Researcher: The target is a DUF1330 domain-containing protein, and its partner is a helical minibinder of 93 residues.

Target sequence: MPKGYIIVRMTVTDPDTYKDYAAMASEAMRRYGCKPLVRGGRCEALEGEGRPRNVVLEFESYEAARSYYFSPEYQAAVAKRRPAGIGEVVLVEGVD

Starting binder: MSELFEEAERRFRELLREMAESADEDKKELLADLFDVLAFWVVGEEYGDEEAEQDVIDFFEEYSGDENVREIAEIYAEDREDFLEIVRKVFNQ

Here is the predicted structure of the unmutated complex.
């Protein structure tokens, strides 16, 4: 069965608010289950303008990833993520 | 809490503040990375996730060139259980 992925690209502008998001998001990640494949770290924009912070979360399915994103727990974390920086979040289905 | 615990907590909070107030934009991204790895570790302790702690250790090794990260790693190395509880307190402040 294809995995589901949430990919976050972000520029953090307020690290203290980001701390609060990280704690809340970590609890949601544990509750809904995912495998963090990338959580920030070294990156290089090879073409176009990238963002310095990149996160890739793997879920058992597209539907599992979607349930995480729209969960009450993660949506509470989003209220902290939005003022902490600027970014994009996408949900994609992997290959089989 | 012991006097050693309270001193470790004060050191950790001061190191975090120094990173957050740095004029170096790379420090802010490093601090965000640190918060991610610590948050996931602390929550993961309730689930027995040994890989999350290994990610903390790997973070300390990868960024050992940074003085703040080295000092934080020393706090962890001195007393892992105290450090875990200190991180919990910082995230619940």
């Amino acid at each position: 069965m294809p995995k589901g992925y949430i990919i976050v690209r972000m520029t953090v502008t307020d690290p203290d608010t980001y701390k609060d998001y990280a704690a809340m998001a970590s609890e949601a990640m544990r509750r809904y289950g995912c495998k963090p494949l990338v959580r920030g770290g070294r990156c290089e924009a090879l073409e176009g303008e990238g963002r310095p912070r990149n996160v890739v979360l793997e879920f058992e399915s597209y539907e599992a990833a979607r349930s995480y994103y729209f969960s009450p727990e993660y949506q509470a974390a989003v209220a902290k993520r939005r003022p902490a920086g600027i970014g994009e979040v996408v949900l994609v289905e992997g290959v089989d | 809490m012991s006097e050693l615990f309270e001193e470790a907590e004060r050191r950790f909070r001061e190191l975090l503040r120094e990173m957050a107030e740095s004029a170096d934009e790379d420090k802010k991204e490093l601090l965000a990375d640190l918060f991610d790895v610590l948050a996931f570790w602390v929550v993961g302790e309730e689930y027995g996730d040994e890989e999350a702690e290994q990610d903390v250790i790997d973070f300390f090794e990868e960024y050992s060139g940074d003085e703040n990260v080295r000092e934080i790693a020393e706090i962890y190395a001195e007393d892992r259980e105290d450090f875990l509880e200190i991180v919990r307190k910082v995230f619940n402040q």

Where does the binder sit?

Modeller: Its second helix lies against a helical stretch of the target, from P15 to R30, and neighbouring strands bearing R39 and R53. Every structure and outcome here is a computed prediction, unverified by measurement.

Researcher: The first round is V90->Q, in binder helix 5, where valine makes a backbone hydrogen bond to target K19. Would the variant bind more weakly than the start, or more strongly?

Modeller: Far more weakly, the prediction says. No reliable binding pose emerges. Glutamine could make the same backbone bond, so that contact doesn't explain the loss.

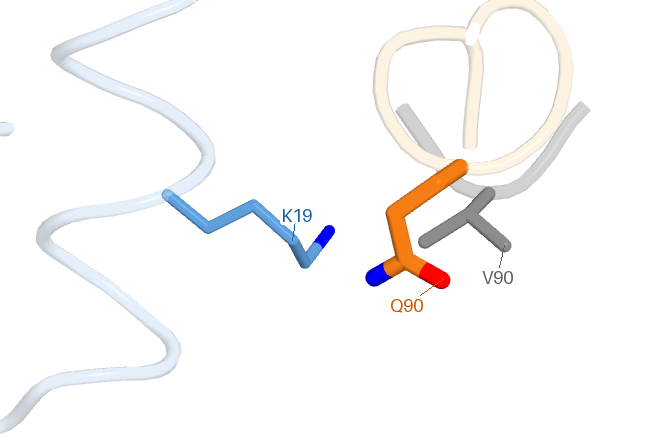
V90->Q beside target K19, with the old side chain gray, the new one orange and target residues blue. Dashes in these pictures mark polar contacts in a single prediction; the discussion ignores those that don't recur across predictions.

Researcher: A32->R replaces a helix 2 alanine resting against target Y18. Is this variant a weaker or stronger partner?

Modeller: Much weaker, it appears from the model, which cannot place it convincingly. A long, positive side chain probably crowds this spot and may repel target R53.

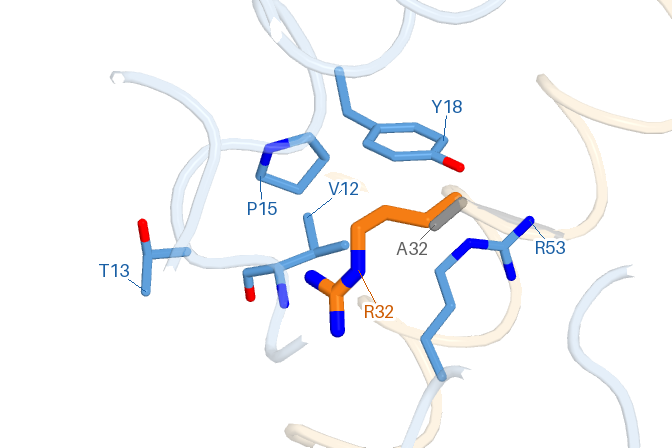
A32->R with target V12, P15, Y18 and R53.

Researcher: Binder D36, in helix 2, lies against target Y18 and R53, hydrogen bonding to the first and forming a salt bridge with the second. Would you expect D36->N to destabilise the complex?

Modeller: Yes, severe destabilisation is predicted, and the pose becomes uncertain. Asparagine keeps the size but drops the charge, which suggests that pairing with target R53 matters.

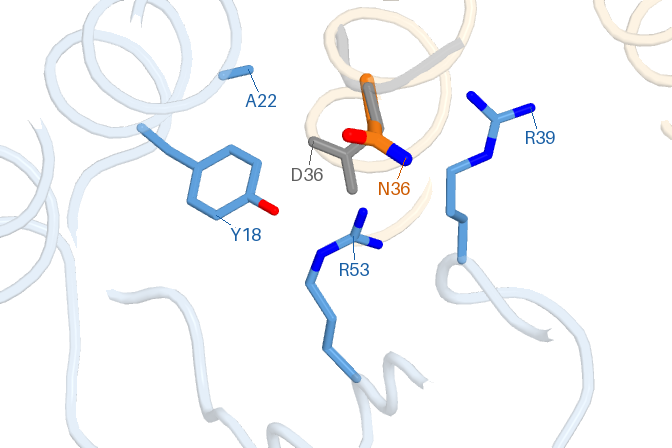
D36->N with target Y18, A22, R39 and R53.

Researcher: F35->L/Y47->D changes two helix 2 aromatics, which touch target K19 and R30 respectively. True or false: this would boost affinity.

Modeller: False; predicted affinity falls steeply, with no dependable pose. Losing ring contact with those long target side chains may be responsible, but this round cannot separate the substitutions.

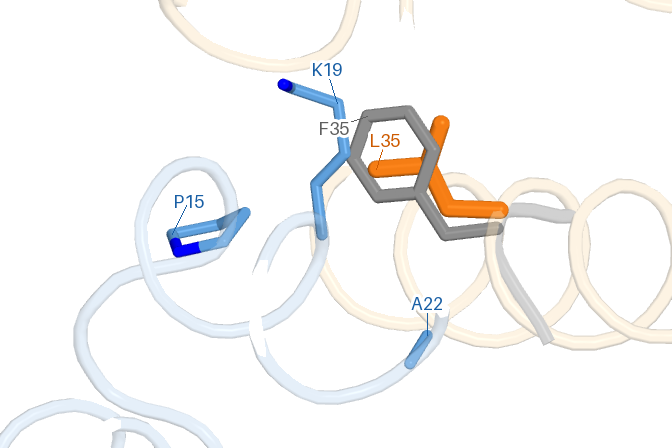
F35->L with target P15, K19 and A22.

Researcher: Next is F40->Q/G44->Q, also in helix 2. F40 nestles among target M29, R30, P36 and R39, with backbone hydrogen bonds to S26 and R30, while binder G44 just grazes that R30. Weaker binding or stronger?

Modeller: Far weaker binding is expected, and no clear arrangement emerges. Polar glutamine may replace the ring poorly, or a side chain at 44 may crowd the interface.

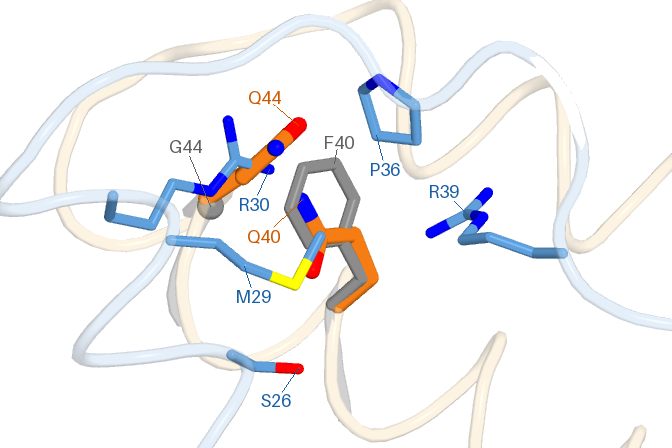
F40->Q/G44->Q with target S26, M29, R30, P36 and R39.

Researcher: F40->Y adds a hydroxyl to that same ring beside target M29 and P36. Does it make a weaker or stronger partner?

Modeller: A much weaker one, as modelled. Without a trustworthy pose, I can only infer that the hydroxyl lands where it lacks room or a hydrogen-bonding partner.

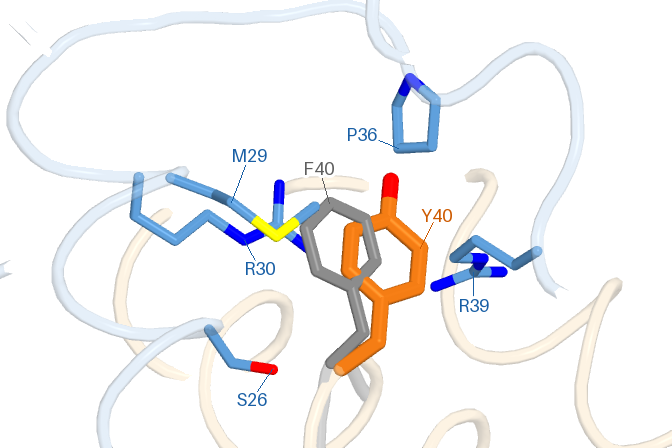
F40->Y with target M29, R30, P36 and R39.

Researcher: D49->P alters a binder loop residue that leans on target R30 and forms a salt bridge with it. Would that destabilise the complex?

Modeller: Yes, the computed complex is greatly destabilised, and its geometry is unresolved. Proline removes the charge and restricts the backbone, and either could hurt. The start remains the best design so far.

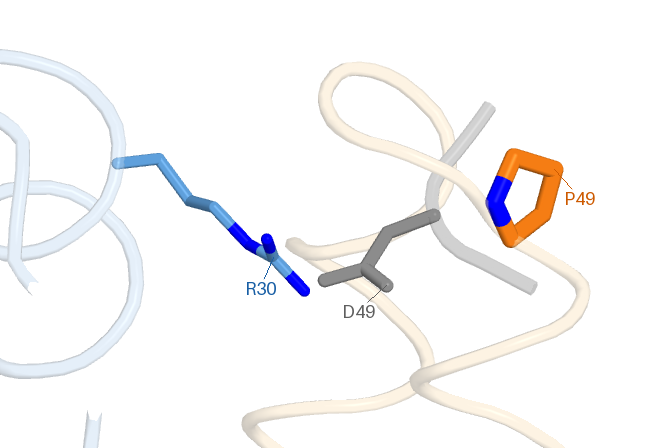
D49->P beside target R30.

Researcher: A32->V modestly enlarges the helix 2 alanine facing target Y18. True or false: affinity would rise.

Modeller: True, predicted affinity goes up. Valine reaches target V12, P15 and R53 as well as Y18, so its compact, nonpolar branches probably fill spare room. Target P15 also gains contact with binder F35 while losing binder K28 and L31. This becomes the best design so far, and V32 is carried forward.

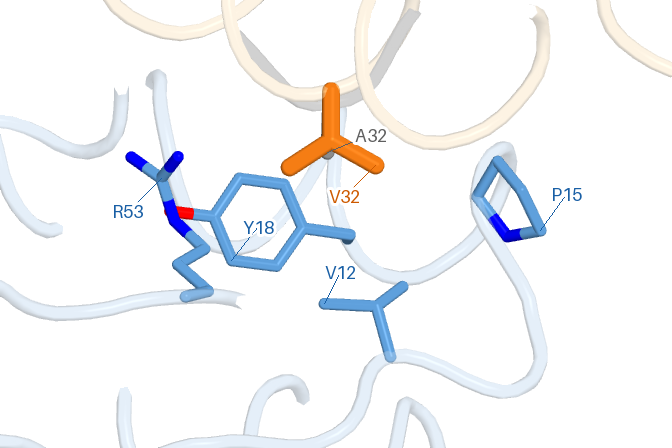
A32->V with target V12, P15, Y18 and R53.

Researcher: V37->I lengthens a helix 2 residue that only brushes target R39. Would it bind more weakly or strongly than the best design so far?

Modeller: Probably neither; the predictions are roughly equal. Isoleucine also only skims that arginine, so the extra carbon seems to add nothing useful. The binder keeps V37.

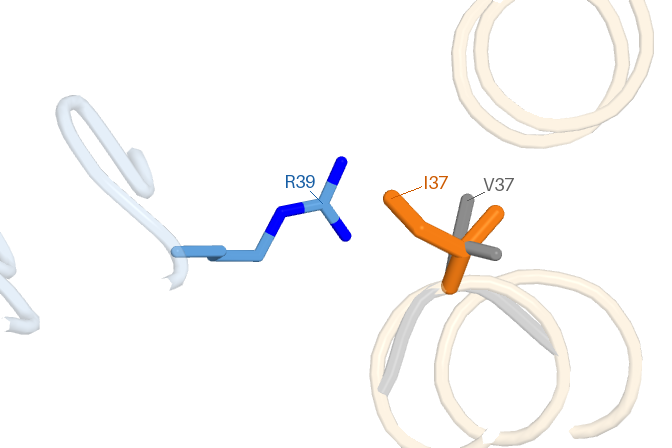
V37->I beside target R39.

Researcher: Y63->W is in helix 3, where tyrosine makes glancing contact with target loop residues G41 and R42. Is the variant a weaker or stronger partner?

Modeller: Far weaker, it appears, with no credible modelled pose. Such slight contacts don't explain that, though the larger ring might disturb the binder's own packing.

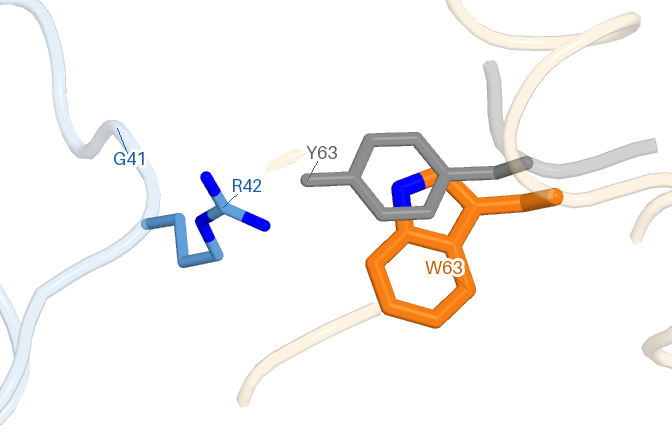
Y63->W with target G41 and R42.

Researcher: In helix 2, V43 rests on target S26, E27 and R30, and binder G44 scarcely reaches that arginine. Would you expect V43->K/G44->Y to destabilise the complex?

Modeller: Yes, I would expect a large loss of stability, and the binder has no settled placement. Lysine might repel target R30, or tyrosine might not fit where glycine does. Neither substitution is tested alone.

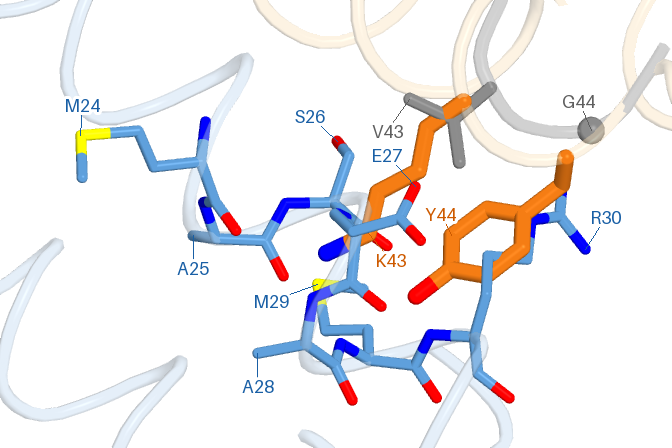
V43->K/G44->Y with target residues including S26, E27 and R30.

Researcher: Now F35->L comes by itself, replacing the helix 2 ring that touches target P15 and K19. True or false: it would boost affinity.

Modeller: False; computed affinity stays about level. Leucine keeps both contacts, so a ring seems unnecessary here. Nearby gains and losses may cancel: binder D36, for example, adds a salt bridge to target R39 but stops packing against Y18. This casts suspicion on Y47->D in the earlier pair, although that binder has a different residue at 32. F35 stays.

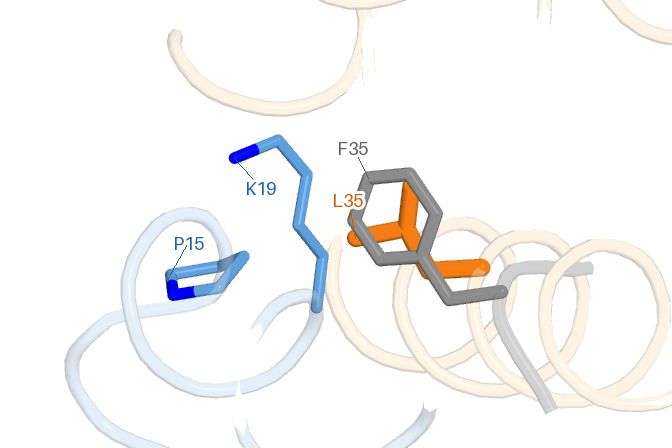
F35->L with target P15 and K19.

Researcher: F40->S puts a small side chain in place of the ring among target M29, R30, P36 and R39. Would binding be weaker or stronger?

Modeller: Far weaker, by prediction, with no well-defined pose. Serine probably leaves this nonpolar surface uncovered.

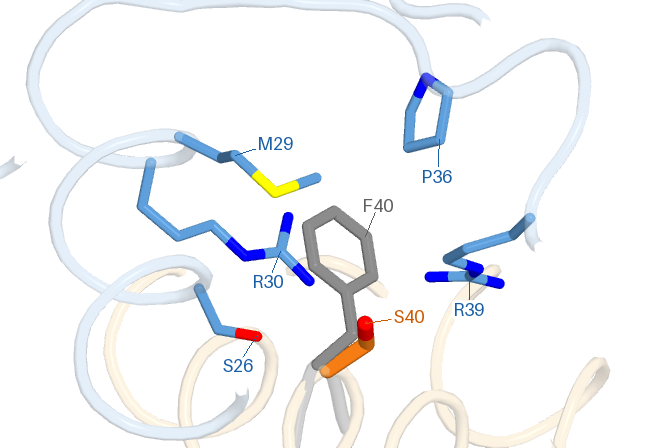
F40->S with target M29, R30, P36 and R39.

Researcher: D36->Y replaces the helix 2 aspartate, which now touches target Y18 and R39, hydrogen bonds to Y18 and pairs with R53. Is this a weaker or stronger partner?

Modeller: Much weaker in the model, and its placement is doubtful. Tyrosine adds bulk, but like asparagine it removes the negative charge, the likelier common cause.

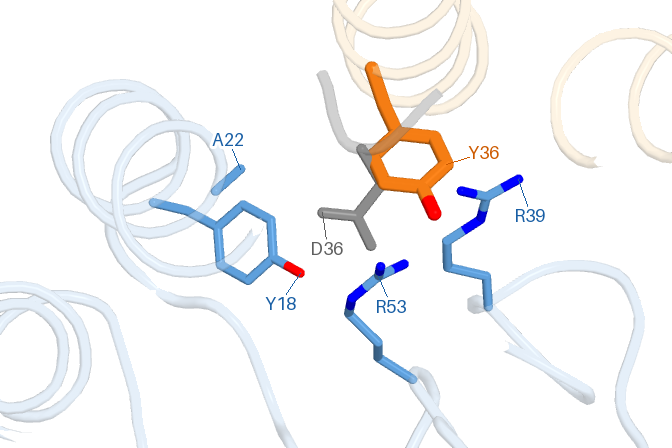
D36->Y with target Y18, A22, R39 and R53.

Researcher: F40->W enlarges the helix 2 ring that meets target M29, R30, P36 and R39. Would you expect it to destabilise the complex?

Modeller: No, the complex is predicted to be stabilised. Tryptophan lies against target S26, M29, R30 and P36 and keeps the backbone bond to R30. Target R39 switches its salt bridge from binder D55 to binder D36. The broader ring probably covers this patch more fully, without tyrosine's projecting hydroxyl. W40 joins V32 in the best design so far.

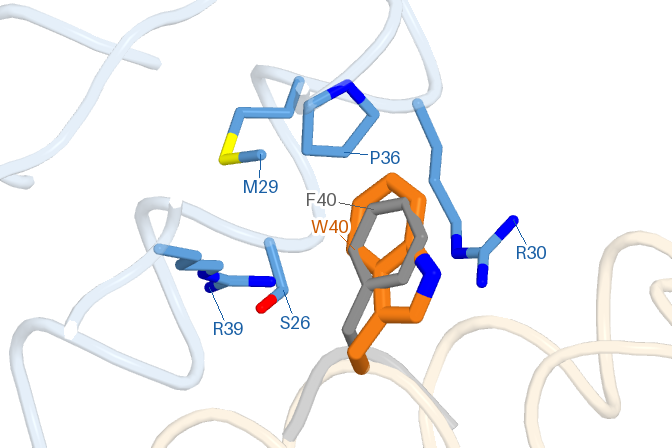
F40->W with target S26, M29, R30, P36 and R39.

Researcher: V32->A trims the helix 2 valine, currently against target V12, Y18 and R53. True or false: with W40 present, this would boost affinity.

Modeller: False; modelled affinity drops sharply, and no reliable pose remains. W40 apparently cannot make up for the packing lost at this end of the helix, so V32 stays.

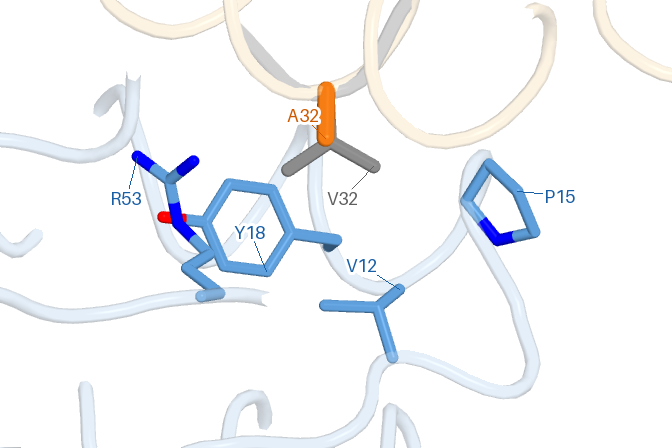
V32->A with target V12, P15, Y18 and R53.

Researcher: E29->N/V32->A combines that trimming beside target V12, Y18 and R53 with a change one helical turn earlier, where glutamate touches target P52. Would it bind more weakly or strongly than the best design so far?

Modeller: More strongly, according to the prediction. Binder N29 hydrogen bonds to the backbone of target V12 and fits against V12, P52 and R53. Binder A32 still touches target V12, Y18 and R53. Target R39 returns its salt bridge from binder D36 to D55, and binder W40 trades packing against target S26 for R39.

Only N29 separates this variant from the previous round's, so it earns the credit. Its short amide probably anchors this end of the helix, letting alanine suffice. Both substitutions are kept.

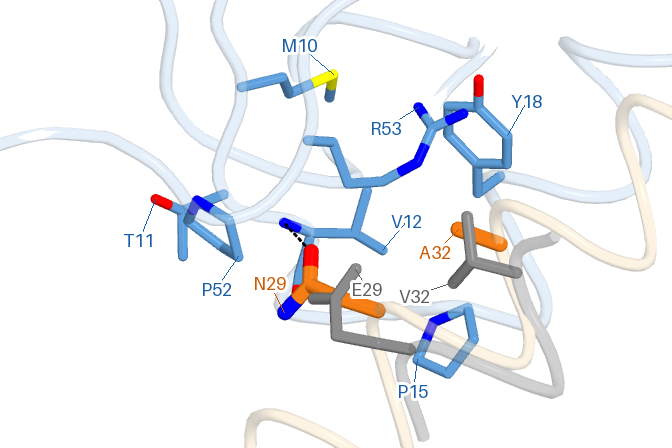
E29->N/V32->A with target V12, P15, Y18, P52 and R53.

Researcher: Which design is best overall?

Modeller: That one, with this sequence: MSELFEEAERRFRELLREMAESADEDKKNLLADLFDVLAWWVVGEEYGDEEAEQDVIDFFEEYSGDENVREIAEIYAEDREDFLEIVRKVFNQ

It differs from the start by E29->N/F40->W and is predicted to bind far better, with a confidently modelled interface.

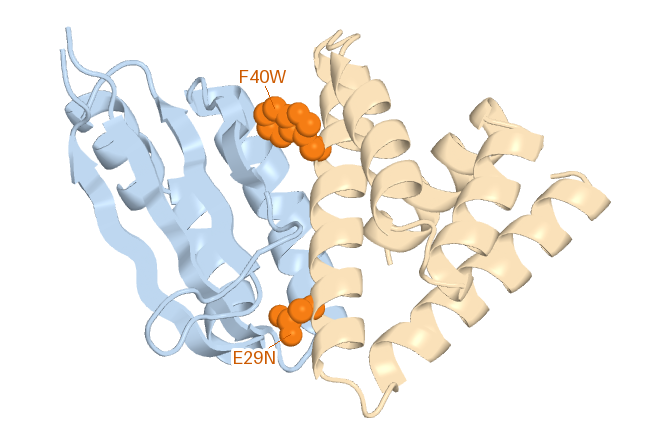
The whole final complex, with the target pale blue, the binder pale orange and the changed side chains, N29 and W40, as orange spheres.

Researcher: What does this target want from a binder?

Modeller: The predictions favor an interface carried by binder helix 2. At 40, they favor a broad aromatic against target M29, R30 and P36, with tryptophan ahead of phenylalanine. At 36, they favor aspartate, facing target Y18 and R53. Near target V12, they favor either valine at binder position 32 or, better, asparagine at 29 with alanine at 32. Asparagine together with valine is untested.

Binder position 35 accepts phenylalanine or leucine, and 37 accepts valine or isoleucine. Around the edges, the predictions support keeping binder D49 opposite target R30, along with binder Y63 and V90. The case for binder V43, G44 and Y47 rests only on paired substitutions.

They argue against arginine at 32, removing the charge at 36, proline at 49, and serine or tyrosine at 40.